Scientist: The target is a bacterial DUF3291 domain-containing protein. Its site combines helices, strands and loops, with hydrophobic residues beside a cluster of arginines.

The target sequence is MTTSPTPWQLAQVNIAELKVPISHPDVQDFVDGLAPINAQAEASSGFVWRLQDEAGDATQIAYDPNPLLIVNLSVWESADALKAFTYSPEHLAYVRRRREWFSRLAAPHFCMWWIPADHRPTPAEARQRLHLLKTHGPSAAAFTFSTLYSPEMPSAASSHT

The starting minibinder is MSLSEASLEALDNLFDFFFSFDDDEDDEEEDEFFDKLIEAAAELQEAQKEEAATGNSELVIIAYQQLVDIVLAYQRRRERRR

Co-folded model of the target and the binder:
Amino acid sequence: MTTSPTPWQLAQVNIAELKVPISHPDVQDFVDGLAPINAQAEASSGFVWRLQDEAGDATQIAYDPNPLLIVNLSVWESADALKAFTYSPEHLAYVRRRREWFSRLAAPHFCMWWIPADHRPTPAEARQRLHLLKTHGPSAAAFTFSTLYSPEMPSAASSHT
Amino acid sequence: MSLSEASLEALDNLFDFFFSFDDDEDDEEEDEFFDKLIEAAAELQEAQKEEAATGNSELVIIAYQQLVDIVLAYQRRRERRR
Repeated sequence: MTTSPTPWQLAQVNIAELKVPISHPDVQDFVDGLAPINAQAEASSGFVWRLQDEAGDATQIAYDPNPLLIVNLSVWESADALKAFTYSPEHLAYVRRRREWFSRLAAPHFCMWWIPADHRPTPAEARQRLHLLKTHGPSAAAFTFSTLYSPEMPSAASSHT
Repeated sequence: MSLSEASLEALDNLFDFFFSFDDDEDDEEEDEFFDKLIEAAAELQEAQKEEAATGNSELVIIAYQQLVDIVLAYQRRRERRR
């Protein structure tokens, strides 16, 4: 008997806390950088999807009652694809300025997990995954680059057949 | 325990590392760190294009090791300042 595995894709979330409301001029350069950095992510090999509203970013999408908290949520074909974007010179140039815009956050504020290819994660799901990482450390349900997990083999009975 | 294991762990957590900064970070040291890191990232990006074209990962592995060395050197300087 032969089965084809259901393609798995990698979800990732990070949260950041603005020092000031997003409309404040001190974070205008962060806001101005969103479209080009998101376009670079979309053009990256292995990019699948990112959370966005009709304006094209996620800054107005509620993650937490604190309006200073910004969520970034995306889906990639592999951990290598995500690493390639994360460590790209354009993204690092943007990250270099993070202390101008964001407050320090206690870890964890970044995690990854595998999803079926037709699933799209929500902010509520991402919050649960970050909570799992915080309370239990890295696991197959929520991990970081330091402790990568492989996707589980799909069950033939459960795989939307 | 080897330093390369600790180096790989640090690199694998780079995103958490970027947002775990101290409020009293030395701006000059951080600027030098990012100058080196961005230069190494550009080399990684070129190595990744070659890997995609040829299937050979040798340059990508070398470029990631270079990023690891840069991250570790910076982490050691931060630890000595405390």

Colleague: Everything said here about structures and binding outcomes comes from computational prediction, not measurement. Each step makes substitutions in the incumbent, the best binder so far, and is judged against it.

Scientist: What does alanine in place of Glu50 do?

Colleague: Glu50, in the binder's second helix, has no stable target contact. The substitution is predicted to be tolerated. Alanine makes none either, which probably explains why the incumbent stands.

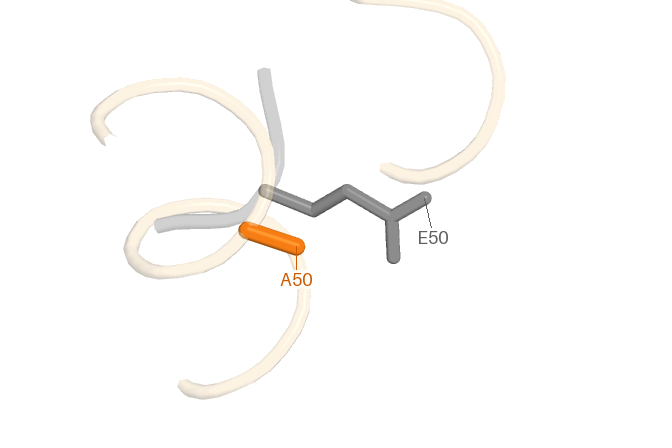
Alanine (orange) in place of Glu50 (gray), with no target residue, otherwise blue, near enough to draw. Each close-up shows one of several predicted models, with close polar atoms joined by dashes; the text follows the consensus of the predictions, so the two can differ.

Scientist: And glutamate in place of Asp22?

Colleague: This loop aspartate grazes the target's Arg104. The change is expected to be neutral and is not kept, although the longer glutamate forms a salt bridge there.

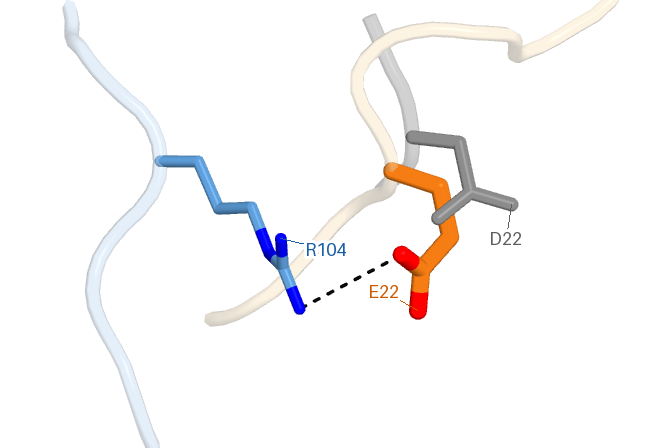
Glutamate in place of Asp22, with target Arg104.

Scientist: What about methionine in place of Ile38?

Colleague: Ile38, in the second helix, rests against target Pro89, Leu92 and Ala93. Methionine is predicted to be tolerated, without displacing the incumbent. It retains the latter two contacts, apparently supplying enough hydrophobic bulk.

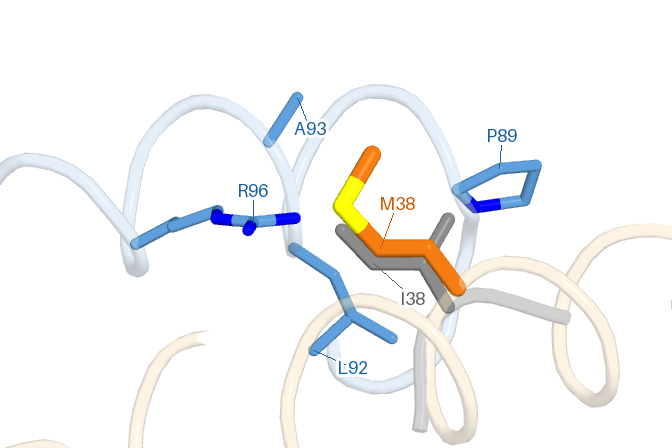
Methionine in place of Ile38, with target Pro89, Leu92 and Ala93.

Scientist: Tryptophan in place of Glu25?

Colleague: Glu25, in the loop, only brushes target Arg99. No real change is expected, so glutamate stays. Tryptophan lies against that arginine, but the contact seems to add little.

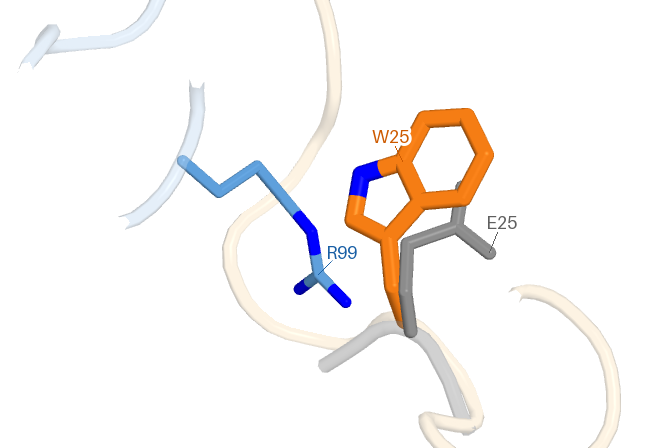
Tryptophan in place of Glu25, with target Arg99.

Scientist: How does valine in place of Ile38 fare?

Colleague: Here again isoleucine covers target Pro89, Leu92 and Ala93. Valine is predicted to be severely damaging. It meets target Ala93 and Arg96, while binder Phe18 and Phe21 lose contacts with target Arg98. The shorter side chain may seat the helix differently, disturbing distant contacts.

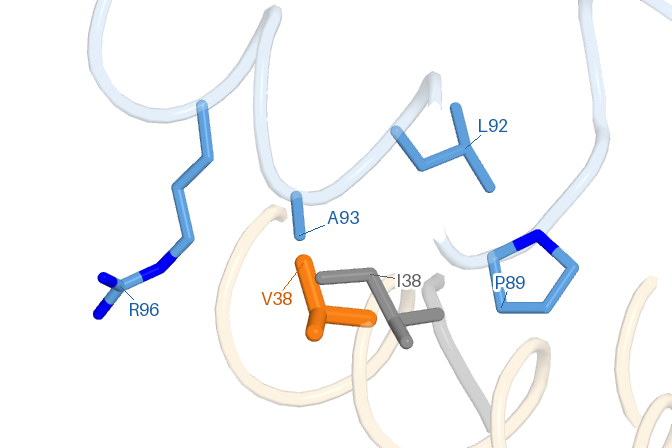
Valine in place of Ile38, with target Leu92, Ala93 and Arg96.

Scientist: And tryptophan in place of Gln45?

Colleague: Gln45, further along that helix, touches target Pro89 and hydrogen-bonds to Glu90. This is expected to hurt badly. Tryptophan keeps only the proline contact, suggesting that a bulky ring is a poor replacement for the polar amide.

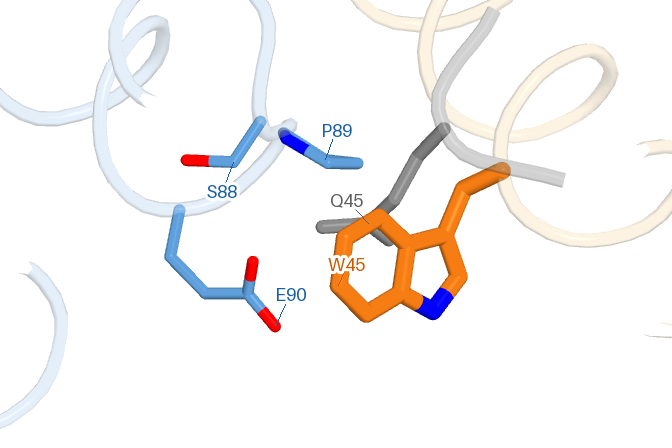
Tryptophan in place of Gln45, with target Pro89 and Glu90.

Scientist: Suppose one step puts tyrosine in place of Phe19, valine in place of Ile38 and arginine in place of Gln45?

Colleague: Phe19, in the first helix, contacts target Arg98 and His109; the others meet the target helix around Pro89. Together they are predicted to be very damaging. The binder shifts, although tyrosine engages target His109 and Phe110 and arginine pairs with target Glu90. Valine is a plausible culprit, given its effect alone.

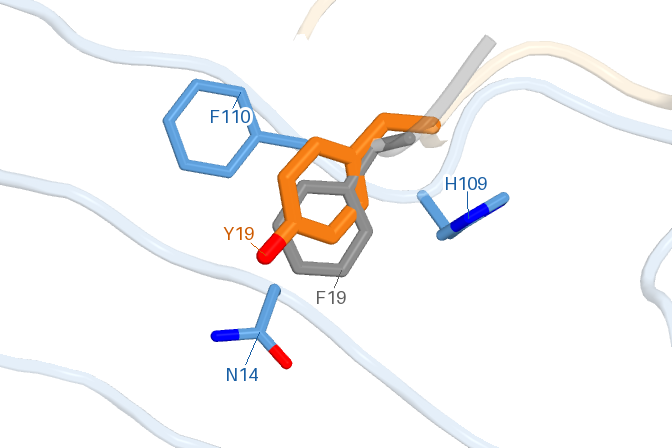
Tyrosine in place of Phe19, with target Asn14, His109 and Phe110, the old binder overlaid on the new pose.

Scientist: Methionine in place of Leu11?

Colleague: Leu11, in the first helix, meets target Tyr87 through packing and a backbone hydrogen bond. Methionine is predicted to be tolerated but is not adopted. It preserves both interactions and reaches target Lys83, so either hydrophobic side chain seems adequate.

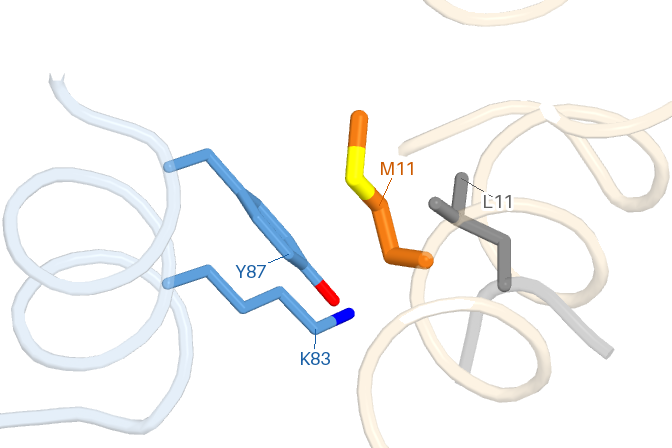
Methionine in place of Leu11, with target Lys83 and Tyr87.

Scientist: What of tryptophan in place of Asp23?

Colleague: This loop residue skims target Arg99 and Arg104. The expected effect is negligible, leaving the incumbent unchanged. Tryptophan spreads across both arginines and their neighbours, but binder Phe19, Phe21 and Asp31 lose contacts, perhaps cancelling the gain.

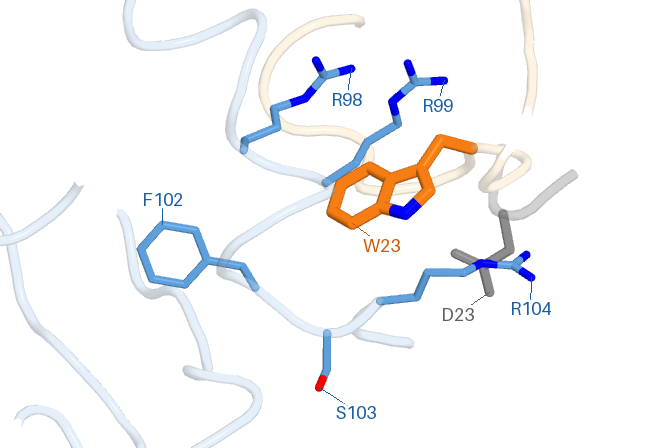
Tryptophan in place of Asp23, with target Arg99, Phe102 and Arg104, the old binder overlaid on the new pose.

Scientist: Valine in place of Glu25?

Colleague: Glu25 still has just its glancing contact with target Arg99. Valine is predicted to be tolerated and is not kept. Like tryptophan, it leans on the arginine without evident benefit.

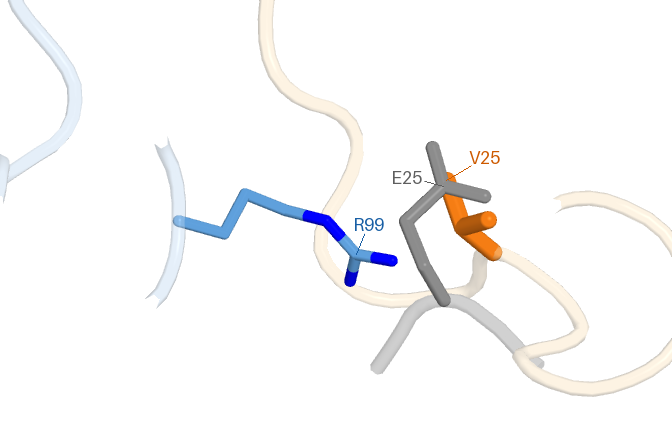
Valine in place of Glu25, with target Arg99.

Scientist: And aspartate in place of Phe18?

Colleague: Phe18, in the first helix, covers target Leu92 and Val95 and makes a backbone hydrogen bond to Arg98. Aspartate is expected to hurt. It merely grazes that arginine and the binder shifts, probably because a charge suits this hydrophobic patch poorly.

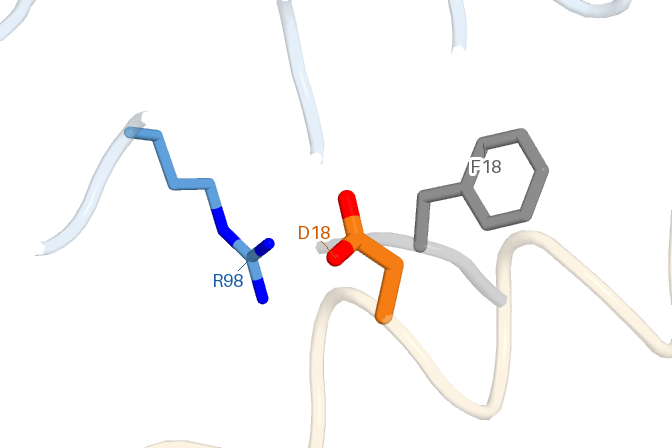
Aspartate in place of Phe18, with target Arg98, the old binder overlaid on the new pose.

Scientist: What about glycine in place of Leu14, tyrosine in place of Phe19 and glutamine in place of Ser20?

Colleague: In the first helix, Leu14 touches target Tyr87, and Phe19 target Arg98 and His109. The loop's Ser20 skims target Arg104 and His109. The combination is predicted to be advantageous and becomes the incumbent. Glycine largely releases Tyr87, tyrosine meets target Asn14 and Phe110, and tyrosine and glutamine form backbone hydrogen bonds to His109 and Arg98 respectively. These may anchor the loop, but no single substitution can take the credit.

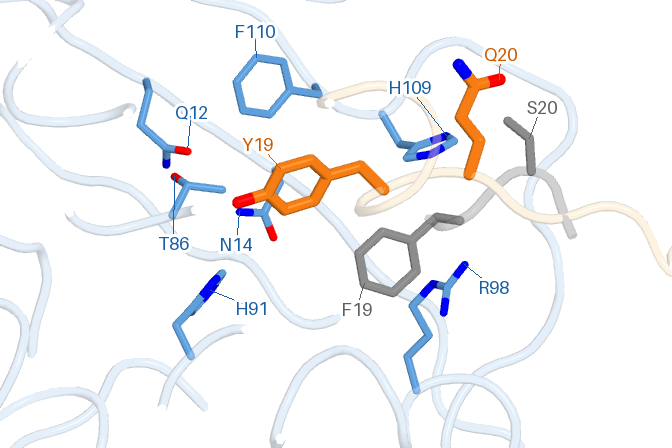
Tyrosine in place of Phe19 and glutamine in place of Ser20, with target Asn14, Arg98, His109 and Phe110.

Scientist: Then glycine in place of Leu8, with aspartate in place of both Glu25 and Glu30?

Colleague: Leu8, in the first helix, grazes target Lys83, and Glu25 target Arg99. Glu30, in the second helix, forms salt bridges with target Arg98 and Arg99. This step is expected to hurt. Asp30 loses those bridges, and several backbone hydrogen bonds to Arg98 disappear. Aspartate may be too short, though glycine could also loosen the first helix.

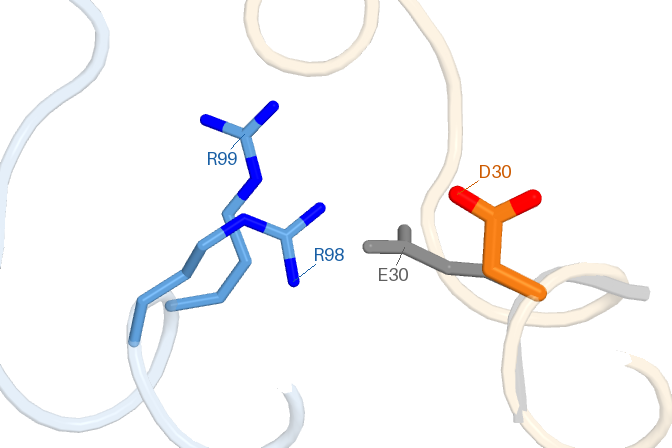
Aspartate in place of Glu30, with target Arg98 and Arg99.

Scientist: Tryptophan in place of Phe21?

Colleague: This loop ring sits among target Arg98, Arg99, Ser103 and Arg104. Tryptophan is predicted to be tolerated, and phenylalanine stays. It adds target Phe102 but drops a backbone hydrogen bond to Arg104, possibly an even trade.

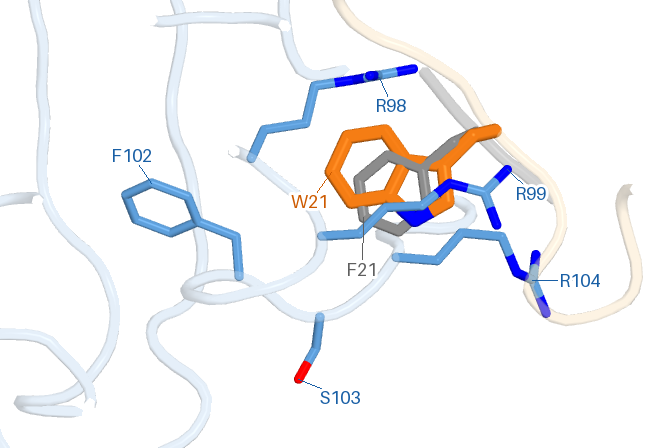
Tryptophan in place of Phe21, with target Arg98, Phe102 and Arg104.

Scientist: How about isoleucine in place of Phe18?

Colleague: Phe18 now lies against target Thr86, Tyr87, Leu92 and Val95. Isoleucine is expected to help and is carried forward. It keeps all but Val95, while binder Asp16 gains hydrogen bonds to target Thr144 and the Phe145 backbone. A smaller hydrophobic residue may let the helix settle better.

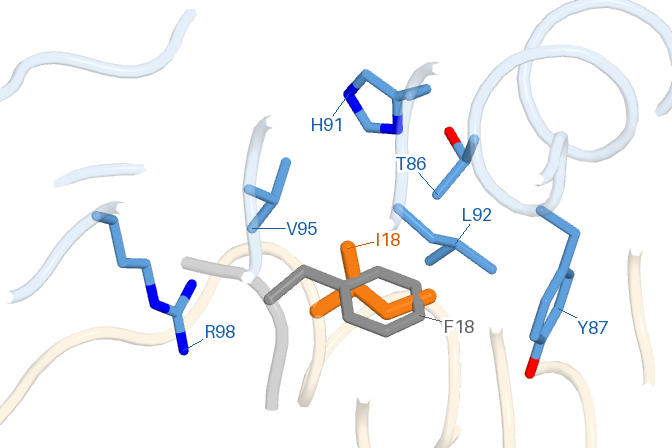
Isoleucine in place of Phe18, with target Thr86, Tyr87, Leu92 and Val95.

Scientist: Histidine in place of Glu9?

Colleague: Glu9, in the first helix, has no lasting target contact. The substitution is predicted to be advantageous and joins the incumbent. Histidine only brushes target Ser146, which hardly explains the result. The effect may be indirect, as binder Phe15 gains contacts with target Leu82 and Met112.

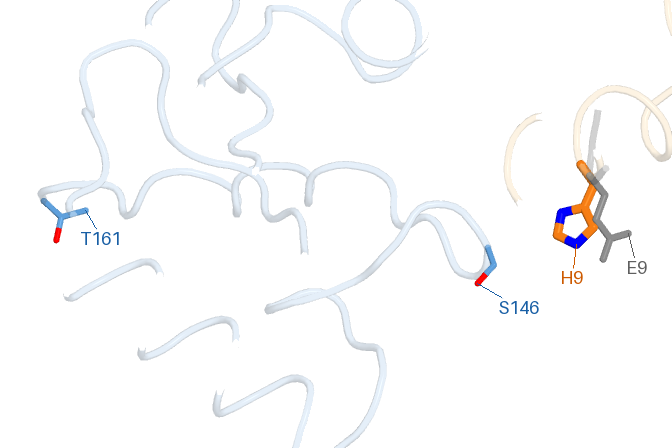
Histidine in place of Glu9, with target Ser146 and Thr161.

Scientist: And tryptophan in place of Phe21, valine in place of Ile38 and methionine in place of Ala41?

Colleague: Phe21 nestles among the target's arginines, Ile38 now touches target Leu92, Ala93 and Arg96, and nearby Ala41 meets target Pro89. This is expected to hurt greatly. Tryptophan loses that position's backbone hydrogen bonds, valine retains only Leu92, and methionine meets target Tyr87 and Leu92. Valine is again suspect, though methionine's effect is not isolated.

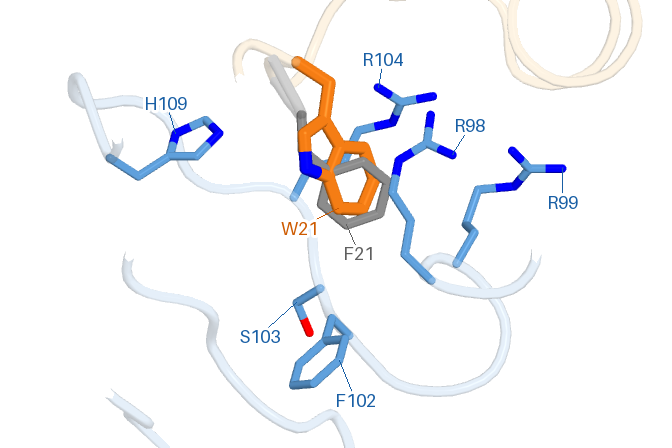
Tryptophan in place of Phe21, with target Arg98, Arg104 and His109.

Scientist: Which design comes out best overall?

Colleague: The one carrying His9, Gly14, Ile18, Tyr19 and Gln20, which is predicted to be far better than the start, with a confidently modelled interface.

Its sequence is MSLSEASLHALDNGFDFIYQFDDDEDDEEEDEFFDKLIEAAAELQEAQKEEAATGNSELVIIAYQQLVDIVLAYQRRRERRR

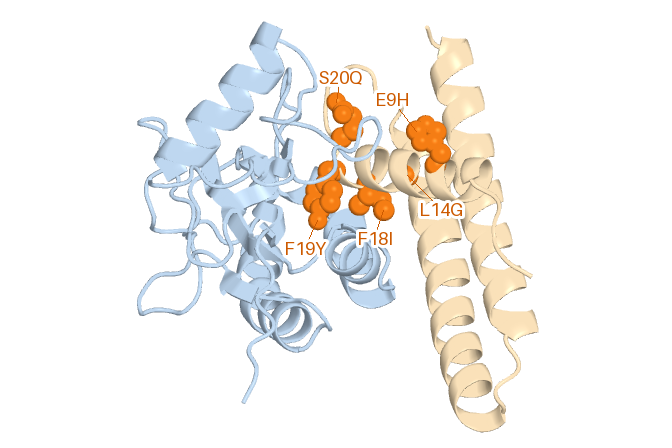
The final complex, with the target pale blue, the binder pale orange and the substituted side chains as orange spheres.

Scientist: So what does this target want from a binder?

Colleague: The predictions favor a hydrophobic centre: binder Phe15 against target Leu82 and Met112, and binder Ile18, Phe34 and Ile38 around target Leu92. They also favor aromatic rings at binder positions 19 and 21, facing target Phe110 and the arginine cluster respectively.

Polar residues complete the modelled interface. Binder Asp27, Glu30, Asp31 and Asp35 pair with the target's arginines, while binder Asp16 and Gln45 hydrogen-bond to target Thr144 and Glu90 respectively. In the binder, the predictions argue against valine at 38, aspartate at 18, tryptophan at 45 and, less certainly, shortening Glu30. Extra loop contacts from positions 22, 23 or 25 alone bring no expected gain.